# Designing an antibody against a Halodesulfovibrio helix-turn-helix protein

Target, a helix-turn-helix domain-containing protein from Halodesulfovibrio: MSVSVTLTVKDVSAALGVRVEVVRKLIRKGELRASNIGSAAKPMYRIRQAALEKFLDEREVLGTEG

Starting antibody Fv, its heavy (HC) and light (LC) chains each numbered sequentially: VH: QVQLQESGPGLVKPSETLSLTCTVSGGSVSSSNYAWGWIRQPPGKGLEWIGSIFYSGSTIYNPSLKSRVTISVDTSKNQFSLKMNSMTAADTAVYYCARLFAGLDDSGRRTPGTLLRYWGQGTLVTVSS VL: QSALTQPPSVSGAPGQRVAISCTGSSAKIGKITNAHWYQQLPRTAPKLLIYGNKIRRSGVPDRFSGSQSGTSASLVITGLQPEDEADYFCQSEDESTGALVFGTGTKVTVL

The predicted pose of the binder on its target:
Amino acid sequence: MSVSVTLTVKDVSAALGVRVEVVRKLIRKGELRASNIGSAAKPMYRIRQAALEKFLDEREVLGTEG
Amino acid sequence: QVQLQESGPGLVKPSETLSLTCTVSGGSVSSSNYAWGWIRQPPGKGLEWIGSIFYSGSTIYNPSLKSRVTISVDTSKNQFSLKMNSMTAADTAVYYCARLFAGLDDSGRRTPGTLLRYWGQGTLVTVSS
Amino acid sequence: QSALTQPPSVSGAPGQRVAISCTGSSAKIGKITNAHWYQQLPRTAPKLLIYGNKIRRSGVPDRFSGSQSGTSASLVITGLQPEDEADYFCQSEDESTGALVFGTGTKVTVL
Repeated sequence: MSVSVTLTVKDVSAALGVRVEVVRKLIRKGELRASNIGSAAKPMYRIRQAALEKFLDEREVLGTEG
Repeated sequence: QVQLQESGPGLVKPSETLSLTCTVSGGSVSSSNYAWGWIRQPPGKGLEWIGSIFYSGSTIYNPSLKSRVTISVDTSKNQFSLKMNSMTAADTAVYYCARLFAGLDDSGRRTPGTLLRYWGQGTLVTVSS
Repeated sequence: QSALTQPPSVSGAPGQRVAISCTGSSAKIGKITNAHWYQQLPRTAPKLLIYGNKIRRSGVPDRFSGSQSGTSASLVITGLQPEDEADYFCQSEDESTGALVFGTGTKVTVL
């Protein structure tokens, strides 16, 4: 099967068409799974491609626009 | 697994209105995660985005087609639809429906995404007298 | 409506490398910052191949790769196989209008 691919916040930003700050917000709210290989004060998020694809296919966004 | 299926007439007379429907299964047209789009491809030619609709009913259209196009959603039937007025022979094409990931702008409002992850099979519409 | 420019065709023998460019066609289209690539086999719907410039959709062989620089994006196929013969389309967006913009399409021929 495929090798696990790990993405940066910038990679996900390009995939979703949103600013990197939006990607970080999704991670902090638990809507997008990520590993932090940095510190709590200076996070360095890594996102597995499988987690991104699950987010694209199955996850609901819970916010209300308004 | 989300699936999309286009339905509607295969033949439309010039000057008449095209009406197509896309039936969504394995997912919901009312999901705030997604937008729903229409794309067309004249035979032997490239792809042209027609427009997209959000779960909220907000739309964005290709500027070159905007005056003739209406996209709508019917949440009770889990469908979204395309109407295109004043059809001509140049509008003969395969019409696809698709699901896009809905994005966020800086203010947190939903915008149409750019990623066409799931496509319907397409339906040929011929405009002929 | 502006389209992204792609070569009309490229060809290669099995095992060889081909590259497909995708460039903005006018100053009104913003820079290509995120490109998606679709493969279209004859008489079928396009299928997502690469998204976010370089991310291969699950199940896509690693002989397909994508990159982006400035106003251009590129799709490269190495180890070309007969089943790679298809039309390939890039896609981005016009940031000023929010319109989705497709490339003109490239037919890949395997010799």

All structures and binding effects described here are computed; none come from measurements.

## Round 1: HC L104->Y

Predicted binding improves after HC L104->Y. In CDR-H3, leucine only grazes target V18 and V22, whereas tyrosine packs against both and reaches L26. The larger ring probably covers this hydrophobic patch better, outweighing a lost hydrogen bond from HC R99 to the target L56 backbone. This design becomes the incumbent.

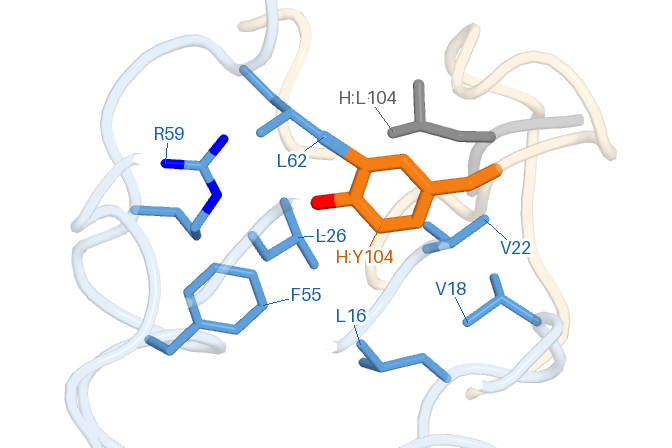
HC L104->Y near target V18, V22 and L26, with the old side chain gray, the new one orange and target residues blue. These views use one predicted model apiece and draw its polar contacts as dashes; some don't hold up in repeat predictions, and the text doesn't count them.

## Round 2: LC R57->E

Introduced into the incumbent, LC R57->E severely compromises predicted affinity. The CDR-L2 arginine lightly touches target Q49 and E53; glutamate puts a negative charge beside E53, a likely source of repulsion. Packing also disappears between HC L115 and R117 and target L56, and between HC Y118 and target D57. Arginine stays.

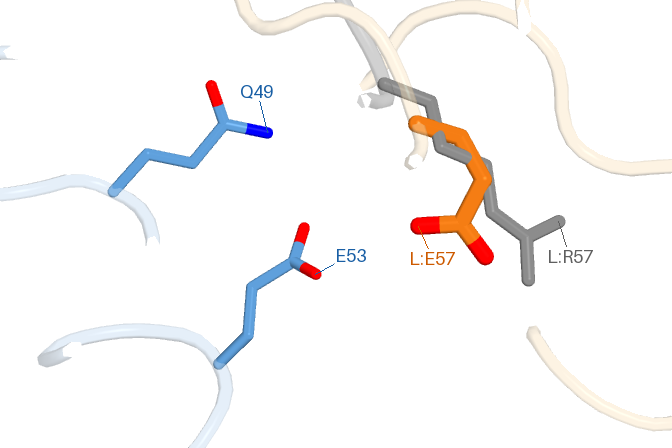
LC R57->E beside target Q49 and E53.

## Round 3: HC S32->A, Y34->H and D106->S

Together, HC S32->A, Y34->H and D106->S are binding-neutral in the prediction. In CDR-H1, alanine adds a backbone hydrogen bond to target R59 and packs against E60, while histidine keeps only one of tyrosine's bonds to the target L56 and D57 backbone. In CDR-H3, serine trades packing on target R19 for a backbone hydrogen bond. Gains and losses may cancel, and the incumbent stands.

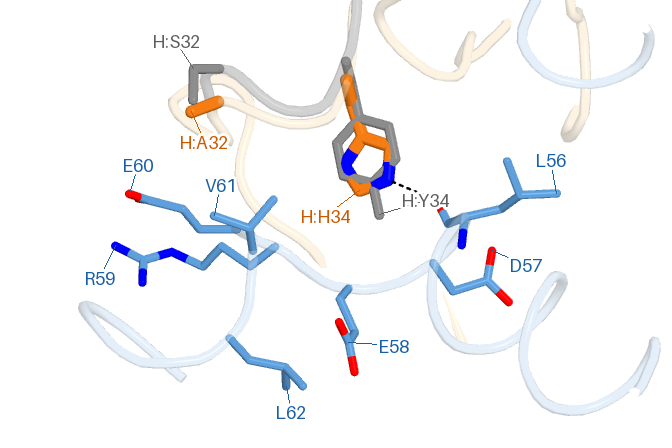
HC Y34->H and S32->A along target L56 to L62.

## Round 4: HC Y104->W

Computed binding remains comparable after HC Y104->W. Tryptophan covers the same target residues, V18, V22 and L26, so the patch seems to accept either aromatic ring without rewarding extra size. Tyrosine is retained.

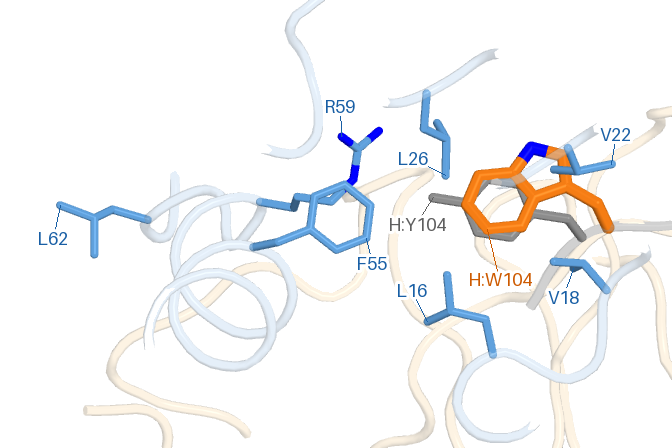
HC Y104->W against target V18, V22 and L26.

## Round 5: HC R117->Y

With HC R117->Y, predicted affinity is compromised. This CDR-H3 arginine packs on target L56 and forms a salt bridge with D57; tyrosine does neither and merely brushes E53. The position probably needs a flexible polar group that can reach the D57 carboxylate. The replacement is dropped.

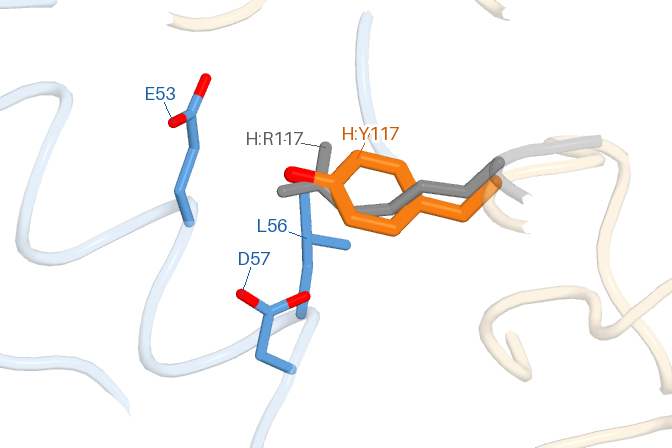
HC R117->Y near target E53, L56 and D57.

## Round 6: LC S58->N

LC S58->N is predicted to be binding-neutral. The CDR-L2 serine's backbone hydrogen bond to target E53 is lost, but HC R117 gains a salt bridge to that glutamate, which may compensate. The incumbent is unchanged.

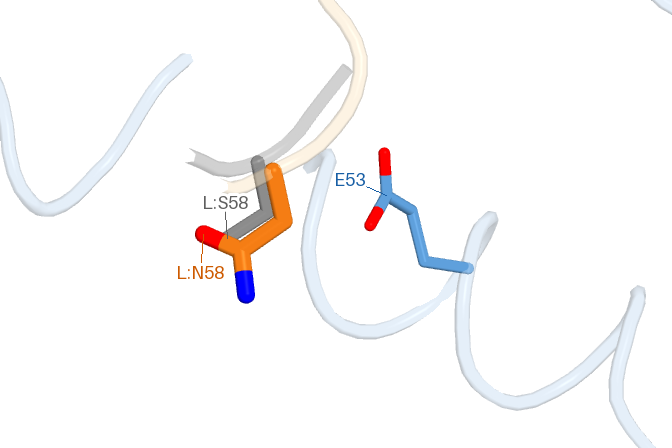
LC S58->N beside target E53.

## Round 7: HC D106->W

Modelled binding deteriorates after HC D106->W. Both residues pack against target R19, so the contacts do not explain the decline. A bulky ring may suit this charged loop site less well than a small polar side chain. Aspartate stays.

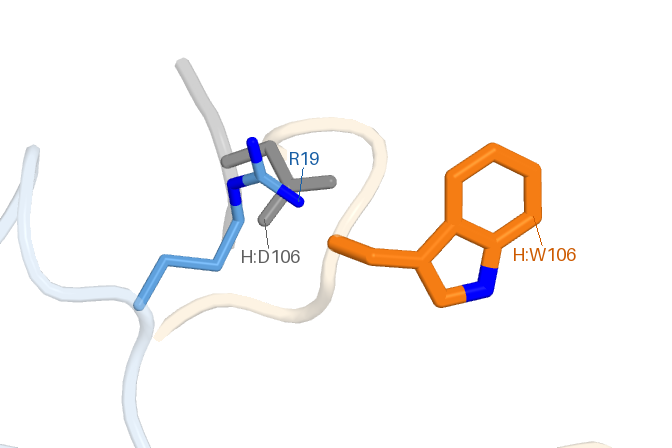
HC D106->W at target R19, with the old binder laid onto the new pose.

## Round 8: HC F54->L

HC F54->L gives an improved predicted affinity. Neither residue at this CDR-H2 position touches the target consistently. A close approach between the like charges of HC R110 and target R59 disappears, but it also does so in rounds 3, 5 and 7 without net benefit. The gain is unexplained, and the variant becomes the incumbent.

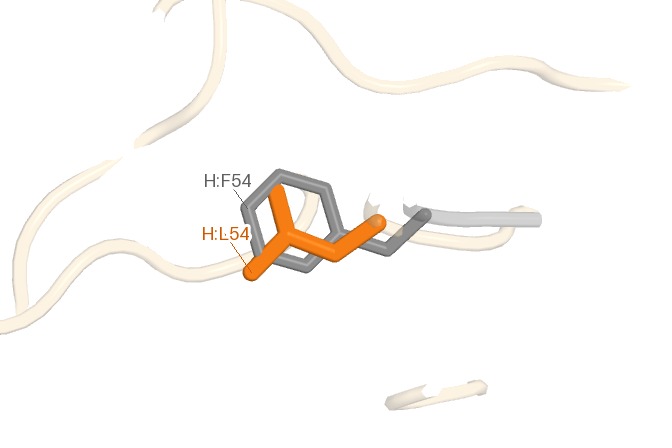
HC F54->L, with no target residue close enough to draw.

## Round 9: HC Y118->F

In the model, HC Y118->F is binding-neutral. Without its hydroxyl, this CDR-H3 residue loses its hydrogen bond and most of its contact with target D57; HC Y34 also loses its bond to the D57 backbone. These interactions appear dispensable here, though the incumbent keeps tyrosine.

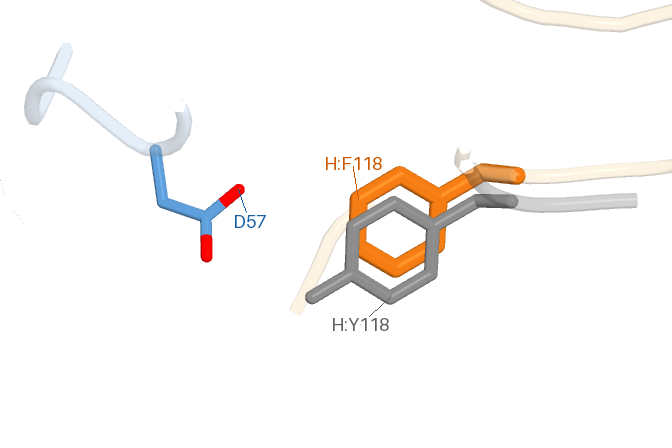
HC Y118->F beside target D57.

## Round 10: LC G52->I

Predicted binding deteriorates sharply after LC G52->I. The CDR-L2 glycine just touches target A14 and A15, and with isoleucine no reliable complex emerges. A branched side chain may not fit against this helix, or the loop may need glycine's flexibility. Glycine stays.

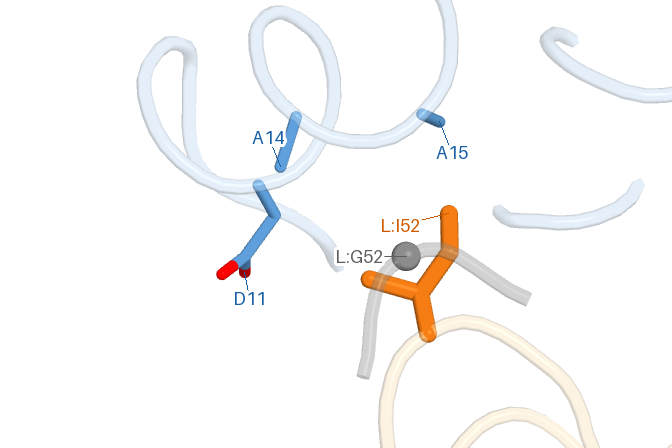
LC G52->I near target D11, A14 and A15.

## Round 11: HC S32->D, L115->I and R117->S

Introduced together, HC S32->D, L115->I and R117->S greatly compromise computed affinity. In the incumbent, HC S32 has no steady contact, while HC L115 and R117 pack on target L56 and the arginine pairs with D57. Disturbing that CDR-H3 pair is a plausible cause, but the variant cannot be placed confidently and no replacement is isolated. All are discarded.

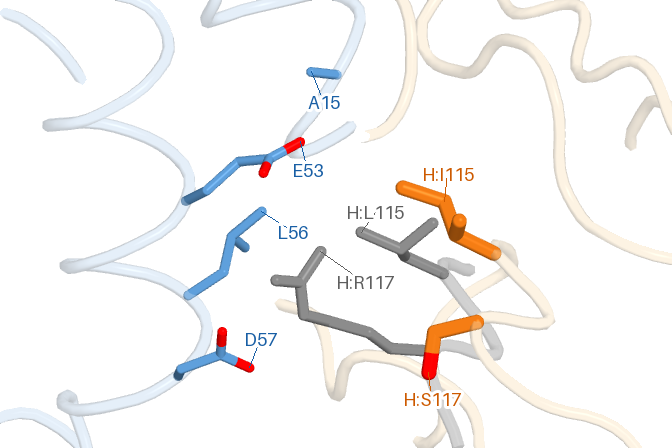
HC R117->S and L115->I near target A15, E53, L56 and D57.

## Round 12: LC I55->W

LC I55->W is predicted to hinder binding severely. The CDR-L2 isoleucine packs against target L7 and Q49, whereas tryptophan leaves the binding arrangement uncertain. Its ring is probably too large for the space. The incumbent stands.

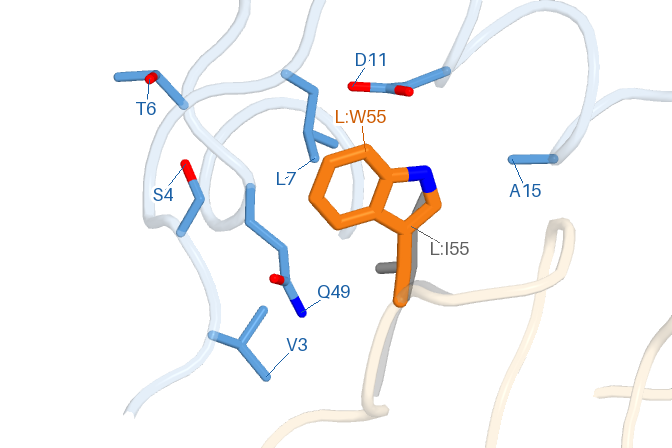
LC I55->W near target L7 and Q49, with the variant laid onto the earlier design's pose.

## Round 13: HC D106->E, LC R56->D and LC R57->N

Expected binding falls steeply after HC D106->E, LC R56->D and LC R57->N. In the incumbent, HC D106 forms a salt bridge with target R19, LC R56 bonds through its backbone to target Q49, and LC R57 grazes target E53. The variant has no dependable pose. Making CDR-L2 more negative near E53 echoes round 2, although the cause cannot be separated. None is kept.

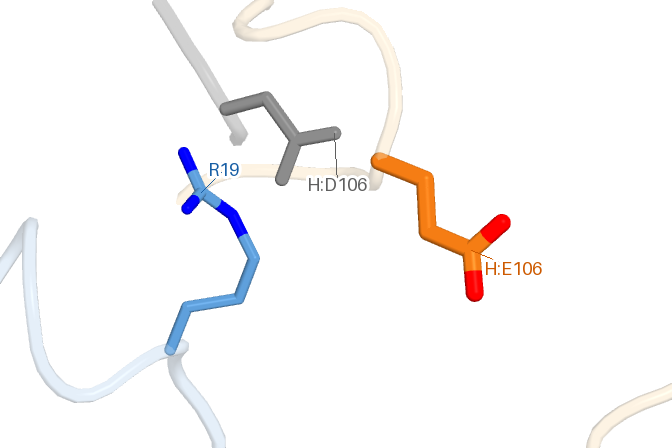
HC D106->E at target R19, with the variant laid onto the earlier design's pose.

## Round 14: HC Y34->E

HC Y34->E gives a weaker predicted affinity. Tyrosine hydrogen-bonds to the backbone of target L56, D57 and E58, where a helix ends; glutamate only skims D57 and R59. Exposed carbonyls need a donor, which tyrosine and histidine can supply but a carboxylate cannot, and this likely explains the loss. Tyrosine stays.

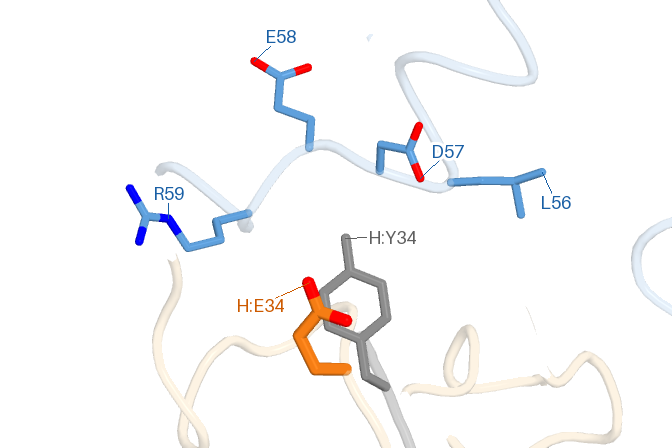
HC Y34->E beside target L56 to R59.

## Round 15: HC N33->D, Y104->E and R117->Q

Combined, HC N33->D, Y104->E and R117->Q strongly hinder modelled binding. HC D33, in CDR-H1, gains a salt bridge to target R59, and HC Q117 hydrogen-bonds to target D57. HC E104 bonds to target G17 and R19 but abandons V22 and L26, while HC D106 loses its R19 salt bridge. The new polar contacts may be poor compensation for uncovering the hydrophobic patch. The incumbent holds.

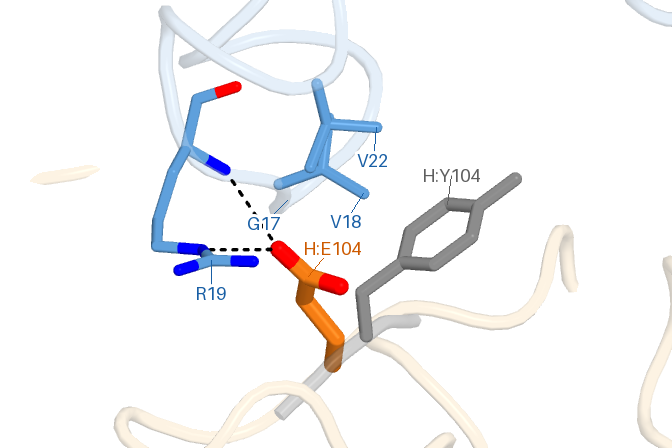
HC Y104->E near target G17, V18, R19 and V22, with the old binder laid onto the new pose.

## Round 16: HC N33->D, HC R117->Q and LC E95->R

Predicted binding improves after HC N33->D, HC R117->Q and LC E95->R. Aspartate turns a glancing contact with target R59 into packing and a salt bridge. Glutamine replaces arginine's packing and salt bridge with hydrogen bonds to target D57 and the L56 backbone. HC Y34 and F101 also engage target R59, while LC position 95, in CDR-L3, has no steady contact before or after.

No single replacement can take the credit. Comparison with round 15 points to HC Y104->E as the liability there, although LC E95->R also differs. All three replacements enter the new incumbent.

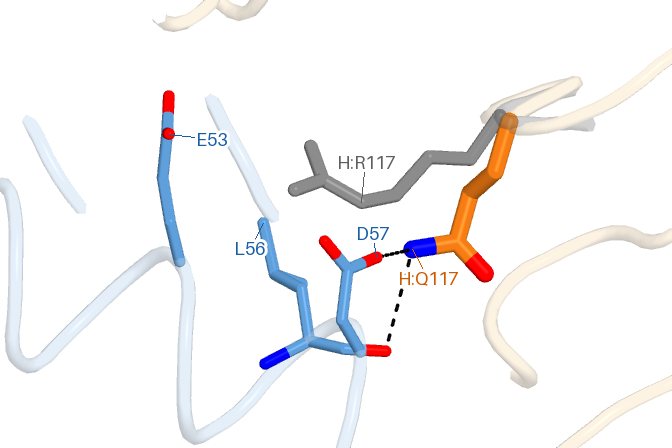
HC R117->Q near target E53, L56 and D57.

## Round 17: HC S28->I

With HC S28->I, computed affinity is conserved. Neither side chain at this CDR-H1 position holds a contact with the target, so the added hydrophobic surface apparently goes unused. Serine is retained.

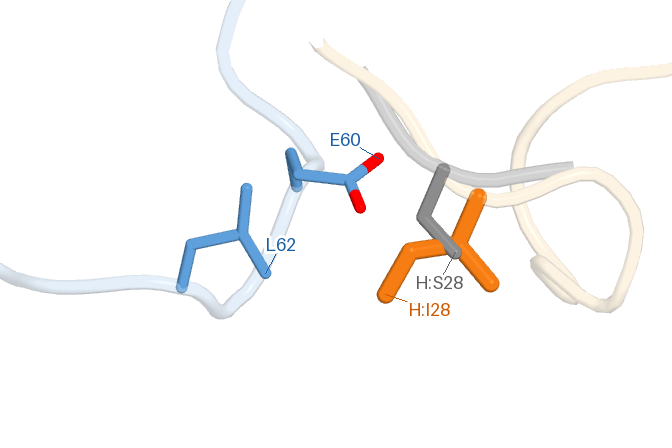
HC S28->I with target E60 and L62.

## Round 18: HC G103->L, LC N34->S and LC I55->L

Together, HC G103->L, LC N34->S and LC I55->L are predicted to hinder binding greatly. HC L103 adds CDR-H3 packing on target L16 and V18, but HC Y104 loses V18. In CDR-L1, LC S34 swaps packing on target A14 for a hydrogen bond to its backbone, and LC L55 keeps target L7 but loses Q49. The new contacts may displace better ones, though no replacement is tested alone. The incumbent stands.

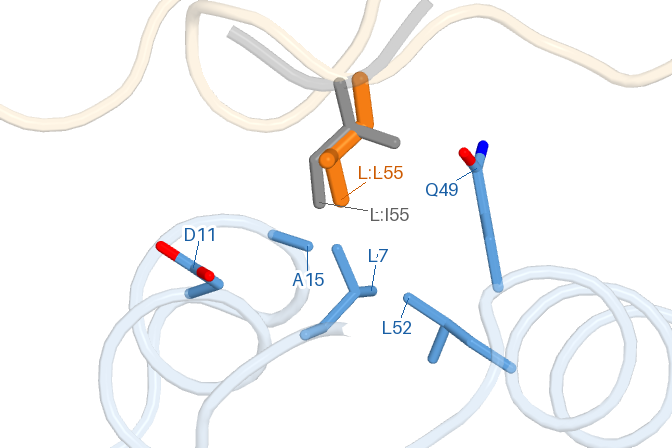
LC I55->L near target L7, Q49 and L52.

## The final design

The best design is that of round 16, carrying HC N33->D, F54->L, L104->Y and R117->Q with LC E95->R. It is predicted to bind far better than the starting antibody, with moderate confidence in the modelled interface.

Final sequence: VH: QVQLQESGPGLVKPSETLSLTCTVSGGSVSSSDYAWGWIRQPPGKGLEWIGSILYSGSTIYNPSLKSRVTISVDTSKNQFSLKMNSMTAADTAVYYCARLFAGYDDSGRRTPGTLLQYWGQGTLVTVSS VL: QSALTQPPSVSGAPGQRVAISCTGSSAKIGKITNAHWYQQLPRTAPKLLIYGNKIRRSGVPDRFSGSQSGTSASLVITGLQPEDEADYFCQSEDRSTGALVFGTGTKVTVL

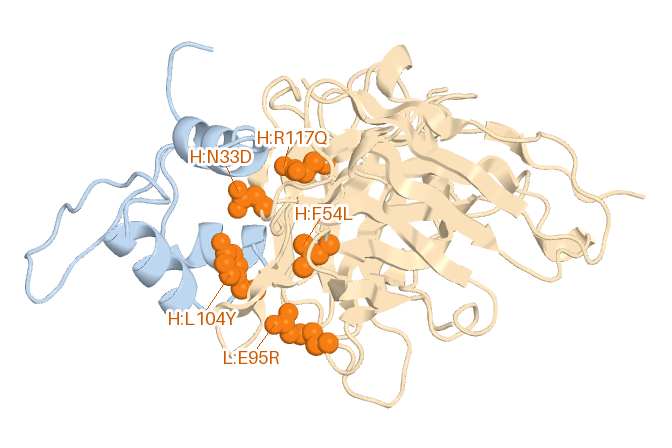
The final complex, with the target pale blue, the binder pale orange and side chains that differ from the start as orange spheres.

## What the target wants from a binder

The predictions favor hydrophobic cover on two surfaces: an aromatic ring at HC 104 over target V18, V22 and L26, and packing around target L56 from HC F101, HC L115 and LC Y51.

At the helix end, they favor hydrogen-bond donors: HC Y34 for the backbone from target L56 to R59, and glutamine or arginine at HC 117 for target D57, which also pairs with HC R99. Aspartate at HC 33 complements target R59, though its benefit is not isolated.

CDR-L2 appears to need a close fit, with glycine at LC 52, isoleucine at LC 55 against target L7 and Q49, and LC K54 pairing with target D11.

The predictions argue against bulk at LC 52, LC 55 and HC 106, tyrosine at HC 117, and acidic side chains at LC 57, HC 34 and probably HC 104.